Swapping side chains on a minibinder for a Camelimonas lactis tail assembly chaperone

The target is the tail assembly chaperone E/41/14-like protein from Camelimonas lactis, or possibly one domain of it.

Target sequence: MNSVTLSKPVTVSGQTYTTLTLREPKARDLLAGDHVTGETRKSYALMASLCDVELAVIEELALPDLQAVSEAFAAAMGNGQPPAGAGASQ

Starting binder sequence: SETPREKRRRLRRRAYRIVRRVLRELGYSSSEIREALALPLVQMLIKLFVHIMAGGSDGESDEEIEAIFEEALRRRFARR

Modelled complex:
Amino acid sequence: MNSVTLSKPVTVSGQTYTTLTLREPKARDLLAGDHVTGETRKSYALMASLCDVELAVIEELALPDLQAVSEAFAAAMGNGQPPAGAGASQ
Amino acid sequence: SETPREKRRRLRRRAYRIVRRVLRELGYSSSEIREALALPLVQMLIKLFVHIMAGGSDGESDEEIEAIFEEALRRRFARR
């Protein structure tokens, strides 16, 4: 279970989020955000899909929280990614 | 037999082949494909693909998952 506690809670559509939890991905998550304009916003849509939240929740995150969610996404997919410079993992 | 780590590496190589093939079919040059592979969006899609393929799916075969990955790439990189 990958959870991120937000340093600054986010309120969207009357719902306040203090923690975001990434679920196990499904094949349909690959298509999340295909209707969203912008490469960055498409990336946010993938994170939103795994957190089961609206895209706006990811868009309203404070920058440190967005980075934490991005890191949690990467960790969930790679079982703890190697540090930069440990090899050509990318 | 193949370890889980070896399987993920094989699947990652396969994901790269698929990205290159699909983007080439869409008309991108080799330099544009290298740039696309460096994009955070594409790396996120690759990581999702590898994870789903390695961990199984909601009843989809490997071929169905690959087709969805290809479609995700085509929808995001379609040219005018």

Every structure and outcome here reflects how a prediction model sees the interface, and none comes from a lab measurement.

The first design carries I68Y, in the binder's fourth helix, and it outperforms the start in silico. Isoleucine lies against target A27, L30 and L31, and tyrosine keeps these while reaching R28. Elsewhere, binder E60 gains a hydrogen bond to the target's A27 backbone, and binder R76 trades backbone hydrogen bonds for a salt bridge with target E39, so the benefit may be indirect. This design becomes the reference, the best so far, on which new swaps are made.

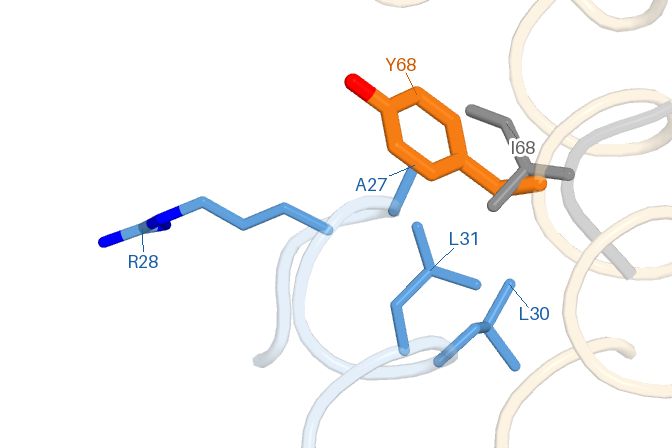
I68Y beside target A27, R28, L30 and L31, with the old side chain in gray, the new one in orange and target residues in blue. Here and below, any dashes link polar atoms that lie close in one sampled model; a bond that most other predictions lack is treated as absent in the text.

L41I+H51L, both in the third helix, is strongly disfavored by the calculation. Position 41 leaves target K42 and L46 for E39. Leucine at 51 still touches target P25 and M77, but cannot make histidine's hydrogen bonds to E24 and the A76 backbone. Binder R76 also loses its salt bridge. Either swap could be responsible.

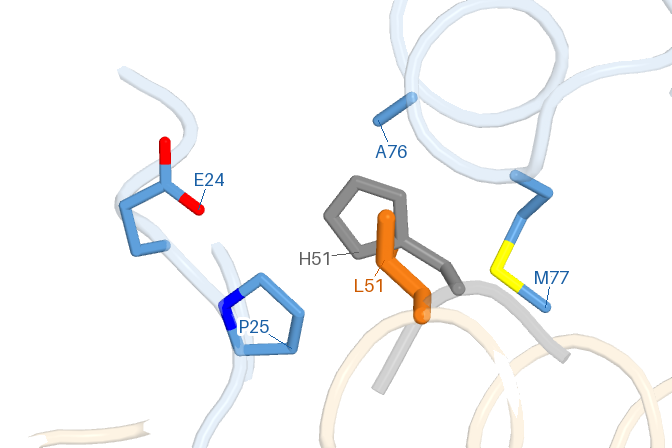
H51L with target E24, P25, A76 and M77.

E60P+I65E underperforms the reference by a wide margin, and the model cannot place the binder with confidence. Proline stiffens the loop where E60 bonds to target A27, while glutamate puts a charge on the fourth helix where I65 grazes A27 and L30. Both are plausible problems that this design cannot separate.

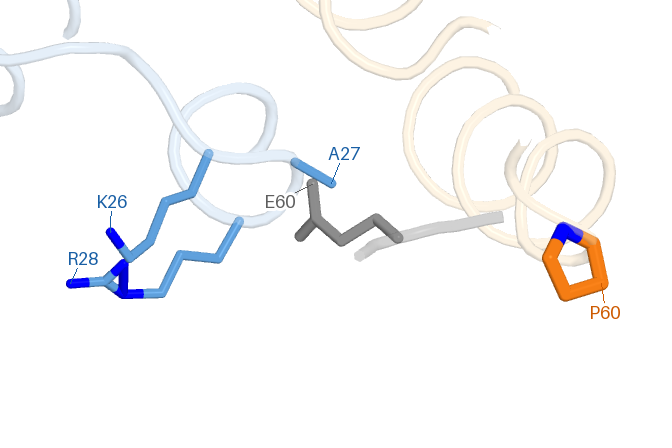
E60P laid onto the earlier design's pose, near target K26, A27 and R28.

With L41M alone, the calculation strongly disfavors the design. Methionine keeps target K42 but loses L46, and binder L45 slips off L46 as well. Binder R76 ends up near the similarly positive K42. Being hydrophobic is evidently not enough at 41, and reaching L46 may matter.

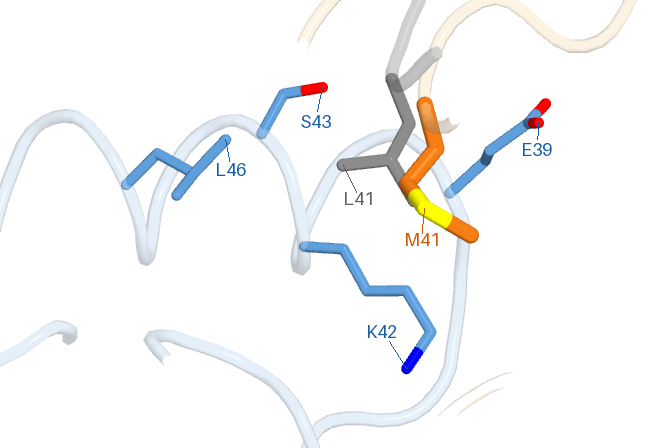
L41M among target E39, K42, S43 and L46.

A72I, in the fourth helix, underperforms badly in silico. Alanine only brushes target L30 and L31, whereas isoleucine rests firmly on them. However, binder L45 loses L30, Y68 loses R28, and E60 loses its hydrogen bond to A27. The added bulk probably shifts the binder out of a better fit.

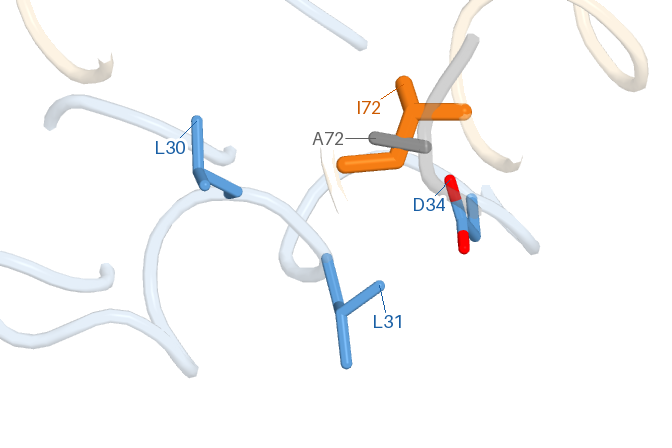
A72I facing target L30, L31 and D34.

The pair L39F+R76K is heavily disfavored. In the loop before the third helix, phenylalanine makes fuller contact with target E39 than leucine does. Lysine at 76 gives up arginine's salt bridge to E39 and its contact with K42, pairing with target D34 instead. That change of partner could be costly, but neither swap is tested alone.

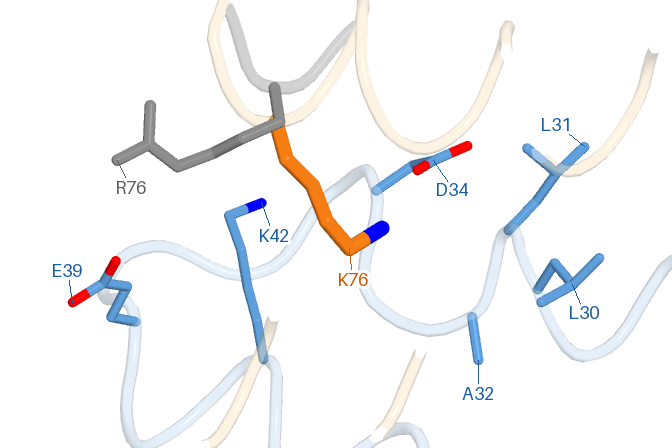
R76K with target L30, L31, A32, D34, E39 and K42.

Y68A performs about level with the reference, which stays in place. Alanine keeps target A27 and L30 but drops R28 and L31, while binder E60 picks up K26. The ring and its extra reach appear dispensable, so touching R28 is unlikely to be the whole explanation for the earlier gain.

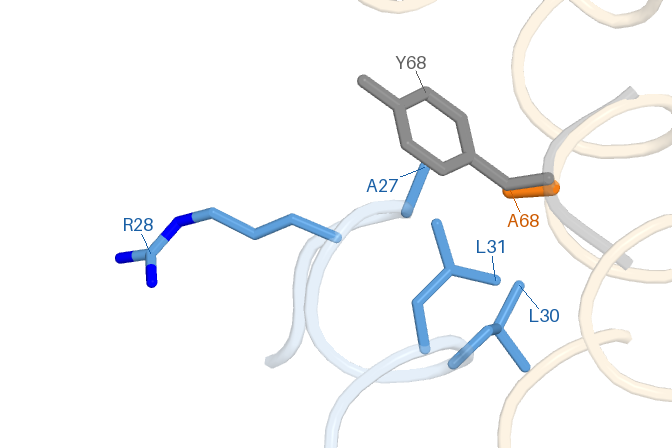
Y68A beside target A27, R28, L30 and L31.

The calculation strongly disfavors the loop swap E60F. Phenylalanine still lies against target A27, but the hydrogen bond to that residue's backbone is gone. This suggests that the position needs a polar partner for the backbone, and that nonpolar contact is a poor substitute.

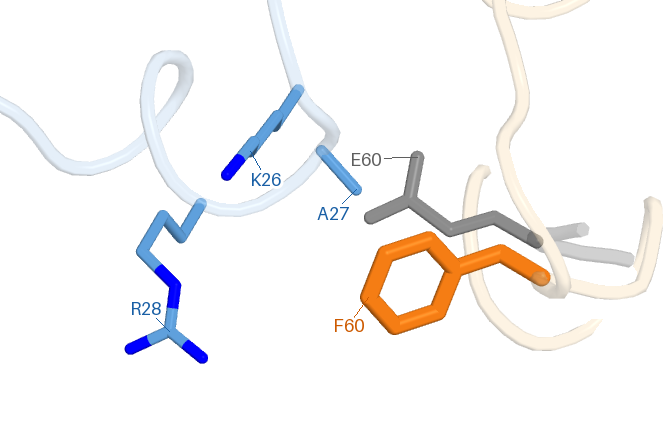
E60F near target K26, A27 and R28.

M44N+Y68L falls far short of the reference in silico, with no reliable binding pose. M44, in the third helix, normally rests on target S43, L46 and F73, a largely greasy patch ill suited to a short, polar asparagine. Since 68 tolerates even alanine, M44N is the likelier cause, though it is not isolated.

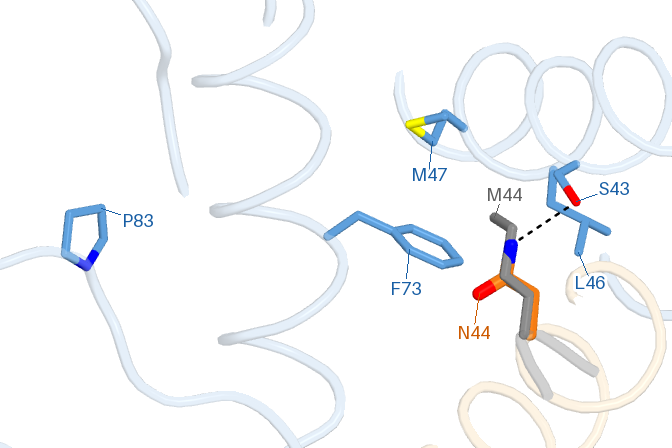
M44N with target S43, L46, M47, F73 and P83.

I65L is disfavored by the calculation. Isoleucine skims target A27 and L30, while leucine settles onto A27. Meanwhile binder Y68 loses L30, E60 loses its backbone hydrogen bond, and R76 returns from target E39 to the backbone of L30 and A32. Moving a single branch point seems to undo the arrangement that came with I68Y.

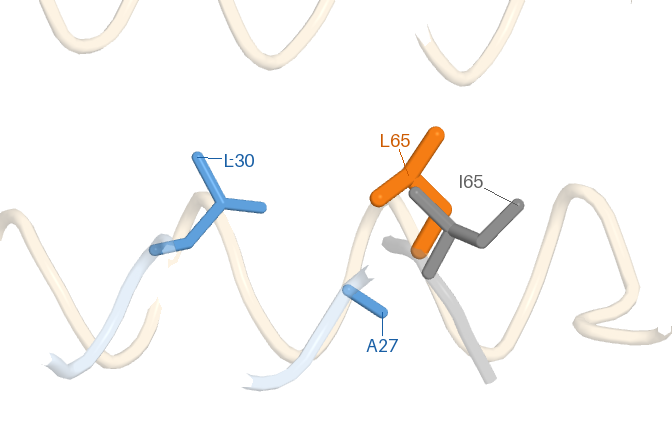
I65L next to target A27 and L30.

Y68K outperforms the reference in silico and replaces it. Lysine touches target A27, R28, L30 and L31 just as tyrosine does, presumably through its long carbon chain. Binder I52 gains A27, while binder E71 comes close to the similarly negative target D34. These contacts do not clearly explain the improvement.

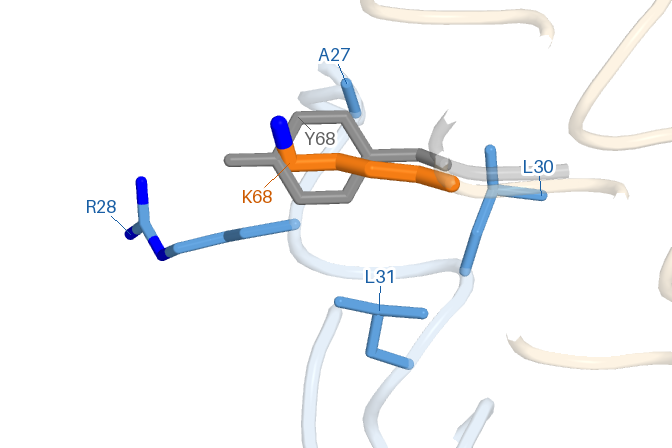
Y68K beside target A27, R28, L30 and L31.

R8H, in the first helix, underperforms the new reference. Arginine makes only glancing contact with target G78, and histidine makes no consistent contact at all. Arginine's reach or charge may help at this edge, although so light a contact is thin evidence.

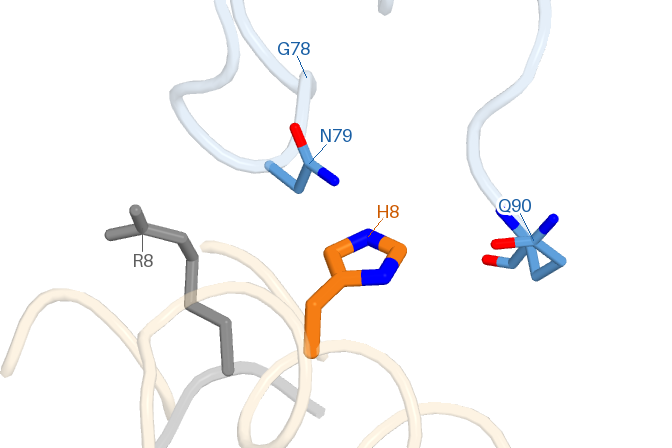
R8H with target G78, N79 and Q90.

I52L, in the third helix, is disfavored by a large margin. Leucine keeps target P25, K26 and L30 but misses A27. Further along, binder L41 loses target L46, and L48 loses both L46 and F73. Isoleucine's shape may be what seats this helix so that its other side chains reach the hydrophobic patch.

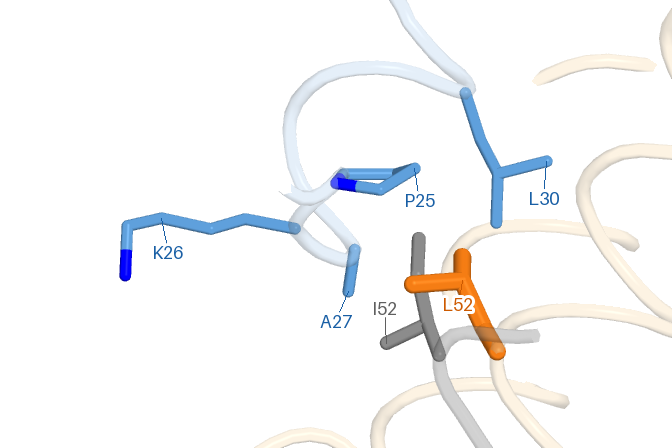
I52L against target P25, K26, A27 and L30.

L41E+L48A underperforms severely, leaving the model unsure where the binder sits. L48 is central to the third helix's contact face, spanning target P25, L30, L46, F73 and M77, and alanine would leave much of that uncovered. Glutamate at 41 also brings a negative charge near target E39 and L46. Their separate costs are unknown.

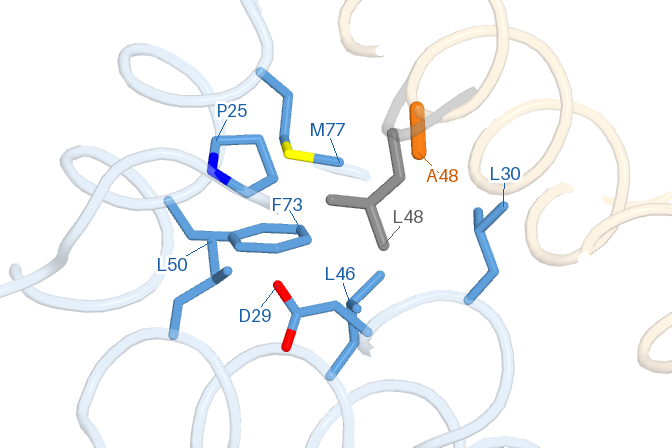
L48A with target P25, D29, L30, L46, L50, F73 and M77.

The loop swap S57Q is neither favored nor disfavored, so the reference stands. Serine passes lightly over target P25, K26 and A27, and glutamine grazes only P25. This peripheral position seems to contribute little with either polar side chain.

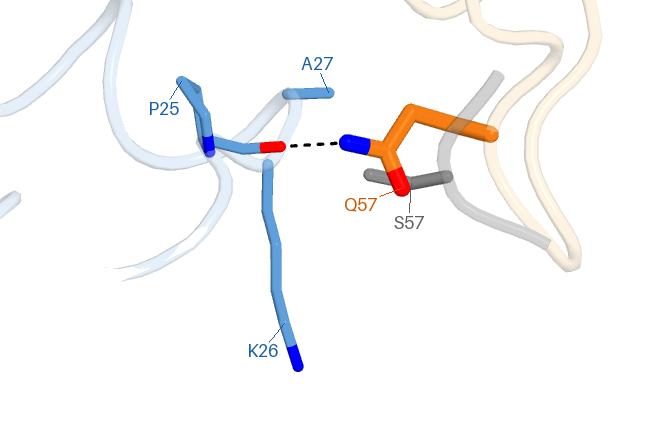
S57Q near target P25, K26 and A27.

L41A comes out strongly disfavored. Leucine here touches target E39, K42 and L46, while alanine retains only K42. Binder R76 again sits near that positive lysine, and binder I52 and K68 lose A27 and L30 respectively. As with methionine, losing L46 accompanies a large drop.

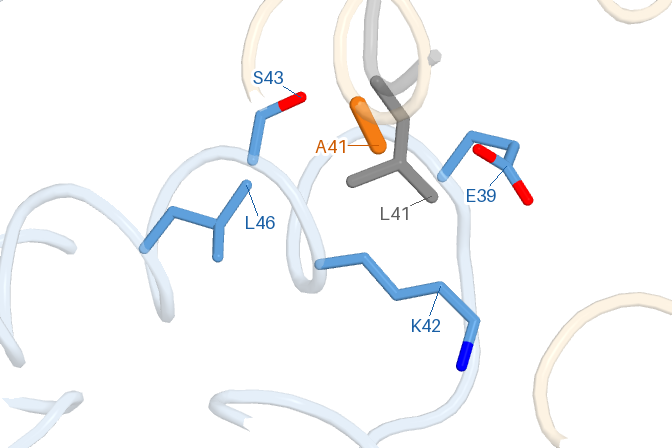
L41A among target E39, K42, S43 and L46.

L45E, in the third helix, underperforms drastically and yields no trustworthy pose. The original leucine bridges target L30 and L46. Burying a carboxylate between those leucines would strip it of water without offering a countercharge, which probably explains the result.

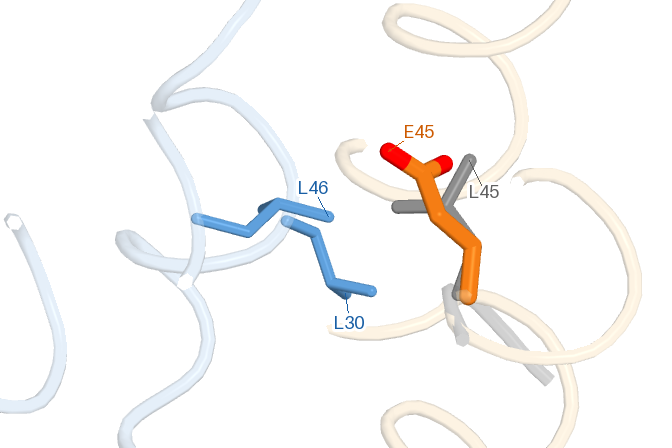
L45E facing target L30 and L46.

L41Y+K47L is favored by the calculation and becomes the reference. Tyrosine gives up target E39, keeps K42 and L46, and adds a hydrogen bond to S43 that involves the backbone. Leucine at 47, also in the third helix, touches target M77 as lysine does, offering it an uncharged partner. Binder L39 now covers E39, and M44 reaches target M47. Neither swap can be credited alone, though the result fits the idea that 41 should reach L46.

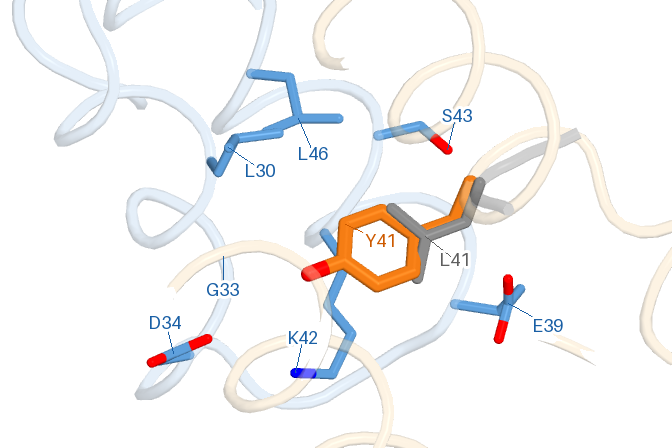
L41Y with target L30, G33, D34, E39, K42, S43 and L46.

That design is the best overall. It carries L41Y+K47L+I68K relative to the start, outperforms it by a wide margin in silico, and has a confidently predicted interface.

Final binder sequence: SETPREKRRRLRRRAYRIVRRVLRELGYSSSEIREALALPYVQMLILLFVHIMAGGSDGESDEEIEAKFEEALRRRFARR

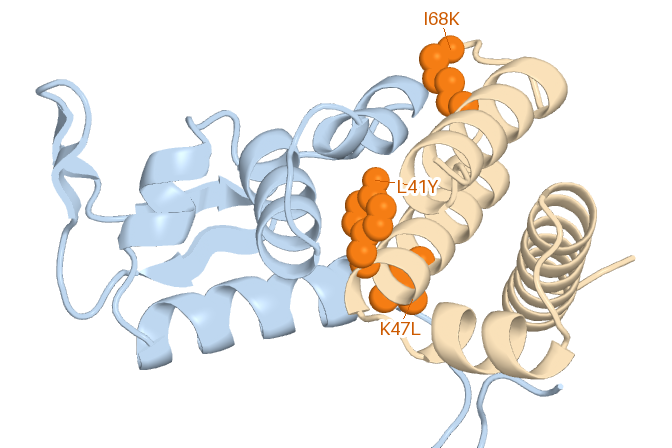
The whole final complex, with the target in pale blue, the binder in pale orange and side chains that differ from the start as orange spheres.

For this target, the predictions favor a hydrophobic binder helix laid across P25, L30, L46, F73 and M77. Binder M44, L45, L48 and I52 form that face, with direct evidence for leucine over glutamate at 45 and isoleucine over leucine at 52. Position 41 does best with a side chain that reaches target K42 and L46, either leucine or, together with L47, tyrosine.

Around this core, the predictions favor keeping binder E60 for its hydrogen bond to the target's A27 backbone, along with R8. H51 and R76, which pair with target E24 and E39, also look worth keeping, though they are changed only in double swaps. Position 68 accepts varied side chains, with lysine the most favored of those tried, and 57 takes serine or glutamine. The calculation argues against charged, polar or undersized side chains in the core, extra bulk at 72, and assuming that leucine can stand in for isoleucine at 52 or 65.